# Design review: a minibinder against a bacterial OsmC family protein

An arginine on a helix of the target, a bacterial OsmC family protein, offers a binder both a positive charge and a long flank to pack against. The starting design, a 74-residue minibinder, meets it with two acidic side chains and an aromatic ring. All structures and binding effects described here are computed, and none has been measured.

Target sequence: MSLAEVTFPGGKKVDVDIKGLKVKTDQPKLSGGDGTAPSPFDLFFASIASCSGFYALSFCQSKGIETEGLKVSLDVDKDEEKGLISKINIEVTLPEQFPDKYKDAILRSIDLCTVKKNILNAPDFNLELK

Starting binder: GLSNSELFEKIKNDPNPEEFKQIVYKIEGDEDFGEFMRDQYKIFAERAKKVESYEDLEMDDKMELNIFLEYENQ

This is the structural model for those sequences.
Amino acid sequence: MSLAEVTFPGGKKVDVDIKGLKVKTDQPKLSGGDGTAPSPFDLFFASIASCSGFYALSFCQSKGIETEGLKVSLDVDKDEEKGLISKINIEVTLPEQFPDKYKDAILRSIDLCTVKKNILNAPDFNLELK
Amino acid sequence: GLSNSELFEKIKNDPNPEEFKQIVYKIEGDEDFGEFMRDQYKIFAERAKKVESYEDLEMDDKMELNIFLEYENQ
Repeated sequence: MSLAEVTFPGGKKVDVDIKGLKVKTDQPKLSGGDGTAPSPFDLFFASIASCSGFYALSFCQSKGIETEGLKVSLDVDKDEEKGLISKINIEVTLPEQFPDKYKDAILRSIDLCTVKKNILNAPDFNLELK
Repeated sequence: GLSNSELFEKIKNDPNPEEFKQIVYKIEGDEDFGEFMRDQYKIFAERAKKVESYEDLEMDDKMELNIFLEYENQ
């Protein structure tokens, strides 16, 4: 059984069924889409941001720390010559009452992000017709 | 060093979270992170009891196991 299967509901939309859950994608209007959902490339960034957020959340849950005020944001630097991303910047805002002694530990926890690990140790790709 | 399948069987049948915490601490030098990792190891061990083999693990669990494996094999 495939991990993910796509469908094509019209226009530039490409929907993904992954583990019985639906993820919607579209393209921006300037790229010929309707702008109704993130693009596939937006989801690349969303996966990194949410994975980082998951580890931050898990750390707080493990230590019994309230997450109000916890924020994880992502920004990028671009290599305009190559048309690629040159740097992914992840910023963590800690809750006001977050104990100082845990600041290094939560950063180590966020660094466990498995999405990042699979980018840094890129898998092989195989493409075939069935 | 251990394979993923060997570590899975070890954790499933004879988990030792305190030993794992000490391994993490020895490598990272951060006791609070070691405690976090011990807690994650304990949670994983409870899931592992419900799964017959490494191959039956969900992909996210296989990735988490590999994090533990990298510490165990250092």

The binder's Glu28 and Asp30 pair with that arginine, Arg108, while its third and fourth helices supply the rest of the interface. Each step changes the parent sequence, meaning the best design up to that point.

## F33I/Q40M/M59K

As a variant of the parent sequence, F33I/Q40M/M59K is predicted to be a far weaker binder. In the parent, Phe33 rests on the target's Ala105, Arg108, Ser109 and Leu112, Gln40 grazes Ser58 and Ser62, and Met59 leans on Leu3. The variant has no reliable placement on the target. Losing the broad ring is a plausible cause, but so is putting lysine beside a leucine.

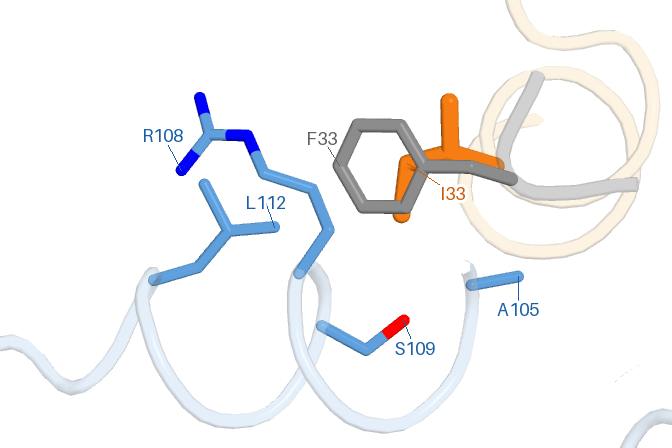
F33I beside the target's Ala105, Arg108, Ser109 and Leu112, with the old side chain gray, the new one orange and target residues blue. The close-ups each come from a single predicted structure, whose polar contacts are dashed; the text goes by what most predictions agree on, which may be fewer bonds.

## E35M/D39S/M59Q

For E35M/D39S/M59Q, computed binding is weaker than the parent's. Methionine cannot keep Glu35's salt bridge to the target's Lys63, the shorter Ser39 loses the hydrogen bond to Ser62, and Gln59 no longer holds Leu3. Any of these losses could contribute.

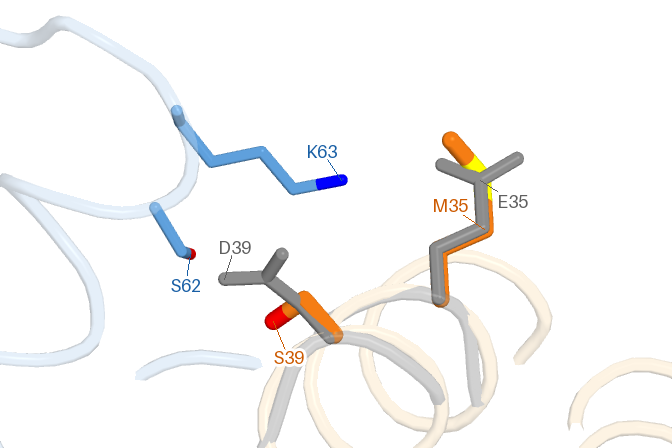
E35M and D39S near the target's Ser62 and Lys63.

## E28D/F36M/D39L

Predicted engagement of the target falls sharply with E28D/F36M/D39L. The parent's Glu28 holds Arg108 through a salt bridge and a backbone hydrogen bond, Phe36 covers the target's Ser58, Phe59, Ser62 and Ser109, and Asp39 bonds to Ser62. The variant shortens the first, removes the ring from the second and makes the third nonpolar. No dependable complex emerges to tell these effects apart.

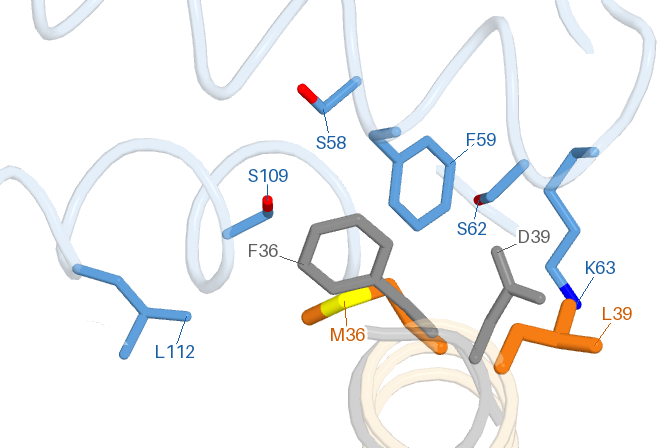
F36M and D39L with the target's Ser58, Phe59, Ser62, Lys63, Ser109 and Leu112.

## E35D/F36Y/Q40N/Y71S

The E35D/F36Y/Q40N/Y71S variant is expected to be a weaker binder. Tyr36 keeps the phenylalanine's packing and adds a hydrogen bond to the target's Ser58, but Asp35 seems too short to bridge to Lys63. Asn40 and Ser71 give up light contacts, the latter with Leu112, and the binder's Asp30 lets go of Ala105 and Arg108. Tyrosine appears to fit at position 36, though its own effect is unknown.

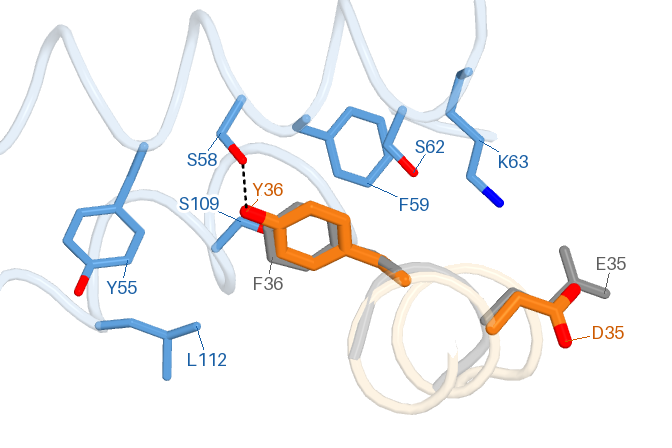
F36Y and E35D among the target's Tyr55, Ser58, Phe59, Ser62, Lys63, Ser109 and Leu112.

## F33L/E35R/D60G/Y71F

With F33L/E35R/D60G/Y71F, modelled binding is far weaker, and the binder's position becomes uncertain. Leucine offers less flat surface than Phe33, and Arg35 puts a positive charge where glutamate paired with the target's Lys63. Asp60 and Tyr71 only brush Lys19 and Leu112 in the parent, so the first two changes are the likelier causes.

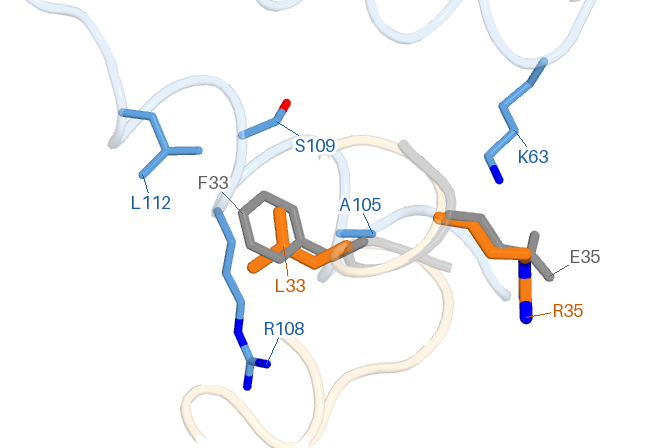
F33L and E35R near the target's Lys63, Ala105, Arg108, Ser109 and Leu112.

## F33W/D39S/D60E

Computed engagement drops steeply with F33W/D39S/D60E, leaving no trustworthy arrangement to inspect. Tryptophan is aromatic but may be too bulky for Phe33's seat between the target's Ala105 and Leu112. Asp39's bond to Ser62 is also at stake, while D60E keeps the charge near Lys19.

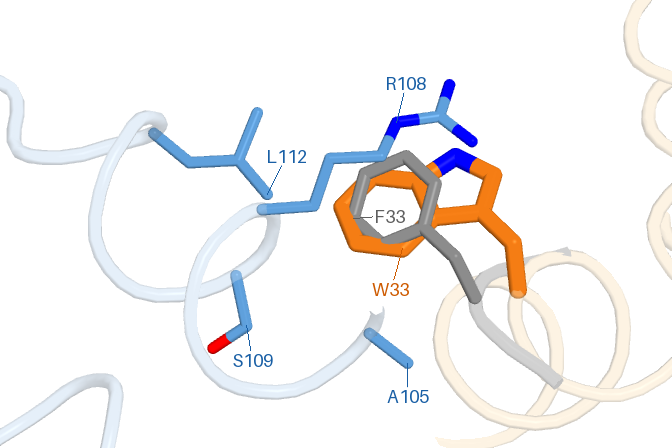
F33W against the target's Ala105, Arg108, Ser109 and Leu112.

## D32E

The D32E variant is predicted to be about as effective as the parent. Asp32 lies against the target's Tyr102, and the longer glutamate also reaches Lys101 and forms a salt bridge with Lys63. Meanwhile, the binder's Met59 leaves Leu3. The added contacts bring no net gain, and the change is not kept.

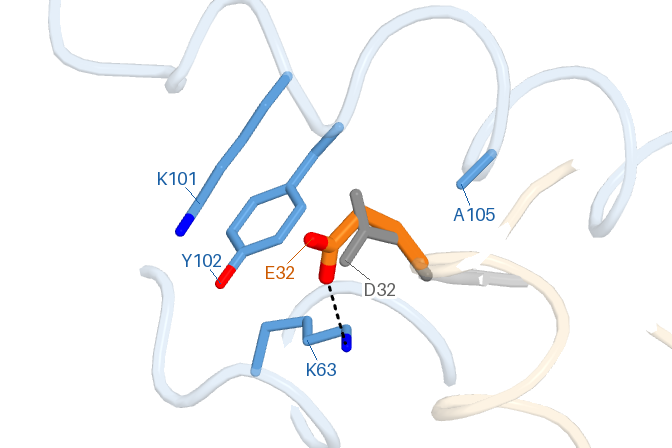
D32E with the target's Lys63, Lys101, Tyr102 and Ala105.

## D32E/F33Y/F36M/N66S

For D32E/F33Y/F36M/N66S, expected binding is far below the parent's, with no credible bound structure. D32E is neutral alone, which points toward the other changes. These add a hydroxyl to the ring at 33, remove the ring facing the target's Phe59, and shorten Asn66, which hydrogen-bonds to Lys117.

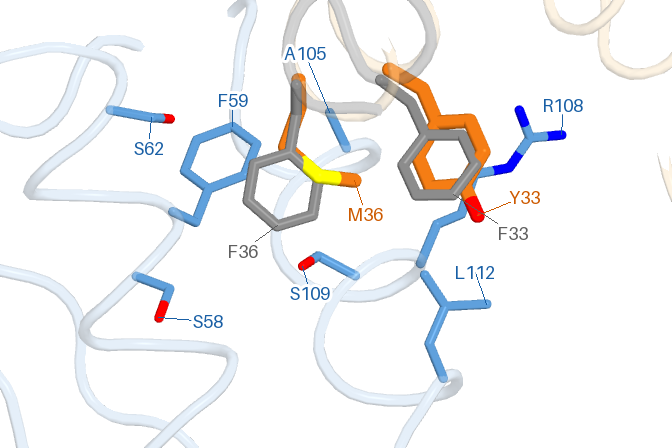
F36M and F33Y with the target's Ser58, Phe59, Ser62, Ala105, Arg108, Ser109 and Leu112.

## F33L/Q40N/E58M

Predicted engagement declines heavily with F33L/Q40N/E58M, and the binder again finds no settled position. Gln40 and the loop residue Glu58 make only marginal contacts in the parent, the latter with the target's Lys19. That makes the loss of Phe33's packing the leading explanation, although it is not tested alone.

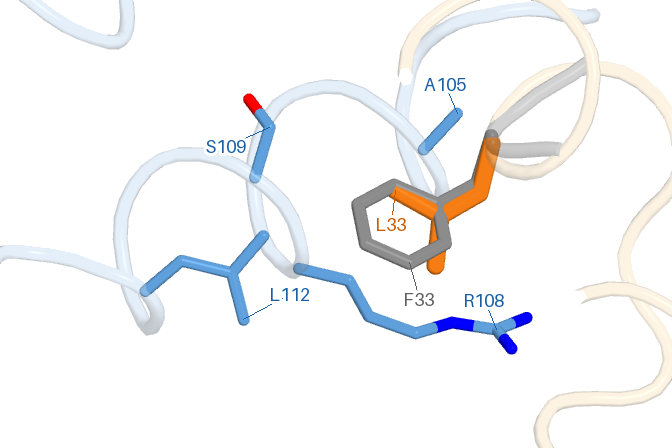
F33L beside the target's Ala105, Arg108, Ser109 and Leu112.

## M63L

The M63L variant is modelled as an equally effective binder. Leucine packs against the target's Thr114 as methionine does, suggesting that either will serve. Elsewhere, the binder's Glu28 loses its backbone bond to Arg108, and Asp30 stops packing on Ala105 and Arg108, at no evident net cost. The starting design remains the parent.

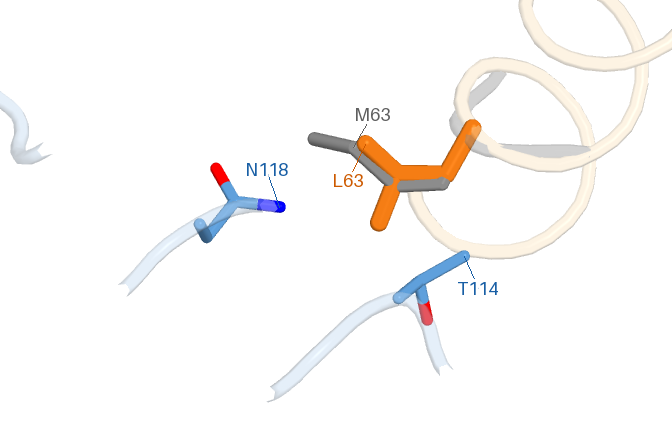
M63L near the target's Thr114 and Asn118.

## M59L

For M59L, predicted binding is stronger than the parent's. Yet leucine, in the fourth helix, only skims the target's Leu3, where methionine packed against it, and the same Glu28 and Asp30 contacts disappear as in the previous step. The contacts do not explain the gain. M59L is carried forward.

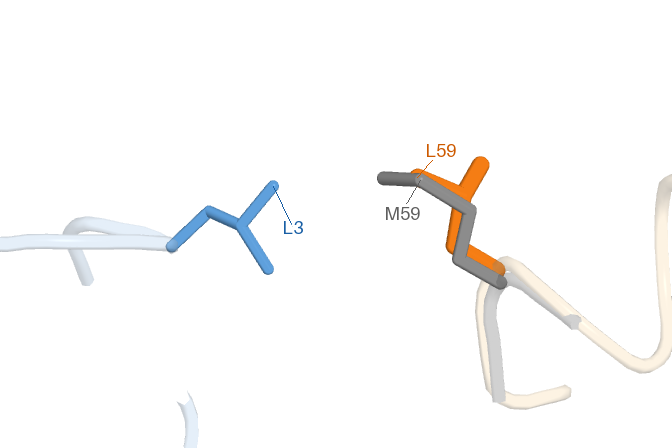
M59L beside the target's Leu3.

## S5D/K21Y/D32Y

Computed engagement strengthens with S5D/K21Y/D32Y. In the current parent, Asp32 touches the target's Tyr102 and makes a backbone hydrogen bond with Lys63. Tyr32 gives up that bond and packs against both Lys101 and Tyr102, surfaces that suit a ring. Glutamate reached both without benefit, so contact alone seems insufficient. Positions 5 and 21, in the first two helices, make no lasting target contact before or after, but may act through the binder's fold or charge. All three changes enter the parent sequence.

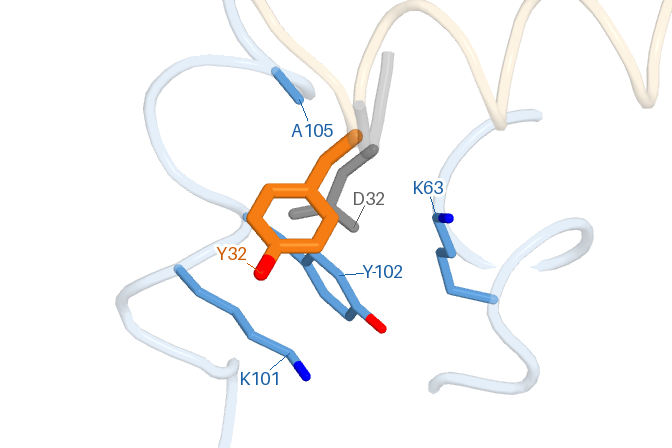
D32Y with the target's Lys63, Lys101, Tyr102 and Ala105.

## M63Q

The M63Q variant is expected to bind about as well as the parent. Met63 by now only brushes the target's Thr114 and Asn118, whereas glutamine packs on the first and hydrogen-bonds to the second. The new bond may simply replace one with water. The parent keeps methionine.

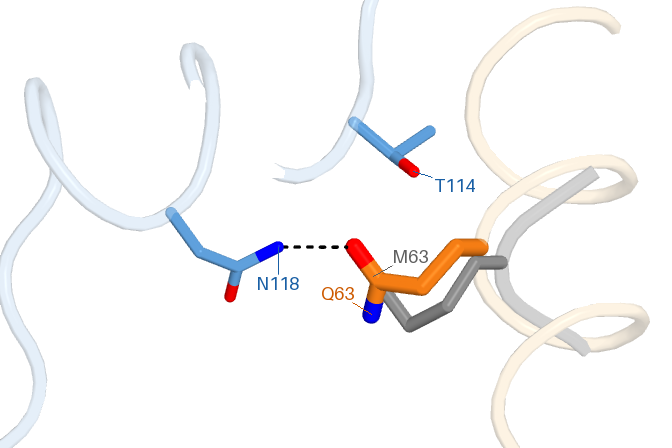
M63Q near the target's Thr114 and Asn118.

## D30N

With D30N, modelled binding is on par with the parent's. Both side chains at this loop position lightly touch the target's Asp104 and Ala105. The original salt bridge to Arg108 is already absent, which may be why the charge is dispensable. The parent is unchanged.

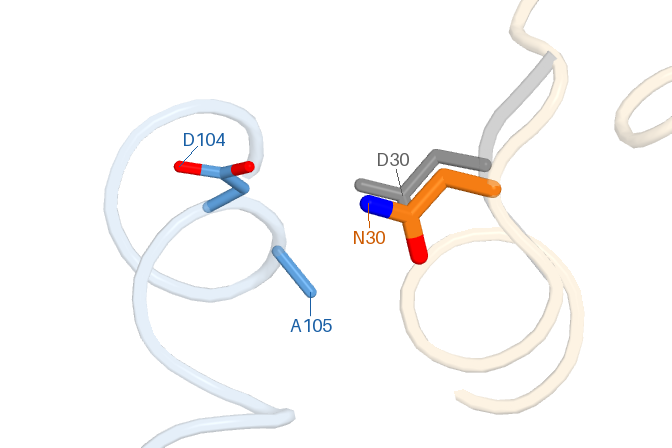
D30N near the target's Asp104 and Ala105.

## E9Q

Predicted engagement holds steady with E9Q. Neither residue at this first-helix position stays in contact with the target, consistent with the charge mattering little. The change is not adopted.

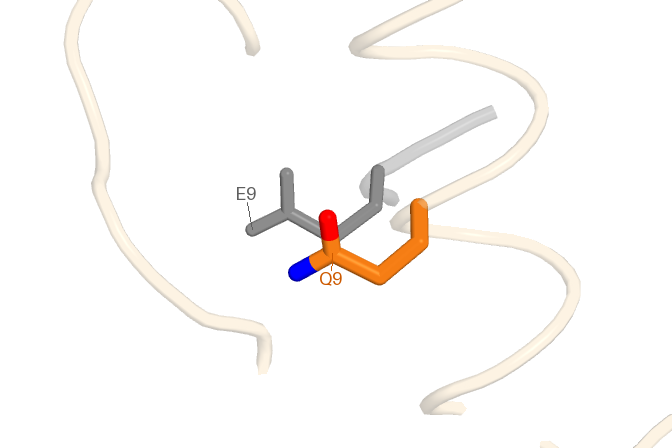
E9Q, with no target residue close enough to be drawn.

## D30N/G34A/M63Q/E72Y

The D30N/G34A/M63Q/E72Y variant is predicted to be a stronger binder. Gln63 again contacts the target's Thr114 and Asn118, and Asn30 still grazes Asp104 and Ala105. Each is neutral alone, so the gain presumably involves G34A, E72Y or the combination. Neither position 34 nor 72 holds the target before or after. Alanine favors helices more than glycine does and may steady the stretch carrying Phe33 and Phe36. All four changes are kept.

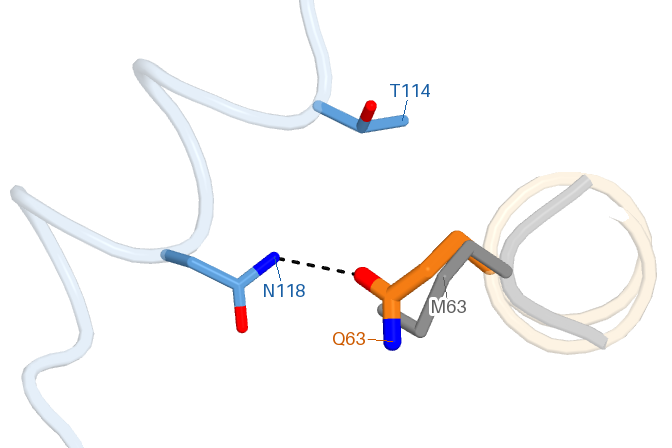
M63Q with the target's Thr114 and Asn118.

## What this target asks of a binder

The best design carries S5D/K21Y/D30N/D32Y/G34A/M59L/M63Q/E72Y and is predicted to bind far better than the start, with a confidently modelled interface.

Final binder: GLSNDELFEKIKNDPNPEEFYQIVYKIEGNEYFAEFMRDQYKIFAERAKKVESYEDLELDDKQELNIFLEYYNQ

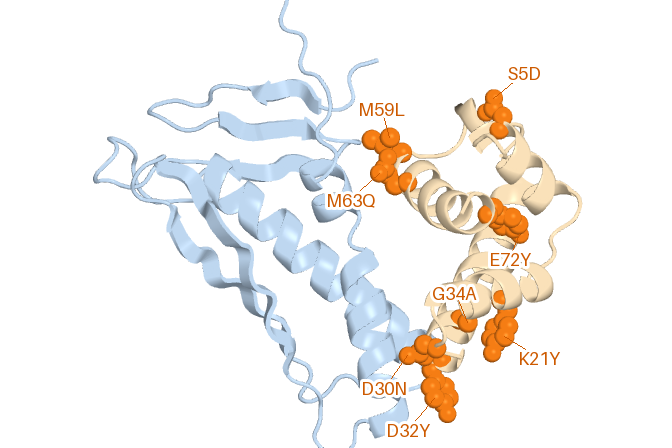
The final complex, with the target pale blue, the binder pale orange and side chains that differ from the start as orange spheres.

The predictions favor an aromatic center on the binder's third helix: Phe33 against the target's Ala105, Arg108, Ser109 and Leu112, and Phe36 against Ser58, Phe59, Ser62 and Ser109. Beside them, Met37 covers Leu112 and Tyr32 lies on Lys101 and Tyr102.

Around that center, they favor polar side chains with enough reach. The binder's Glu28, Glu35 and Glu70 pair with the target's Arg108, Lys63 and Lys117, respectively, while Asp39, Asn66 and Tyr71 hydrogen-bond to Ser62, Lys117 and Arg108. Position 63 accepts methionine, leucine or glutamine, and position 30 does not need its charge. Leucine is preferred to methionine at 59, and alanine at 34 is worth keeping, though its benefit is not isolated.

The predictions argue against replacing Phe33, putting methionine at 36, or disturbing Glu35 and Asp39. Every such variant fares worse, although each carries other changes too. An added salt bridge or hydrogen bond does not by itself ensure stronger predicted binding.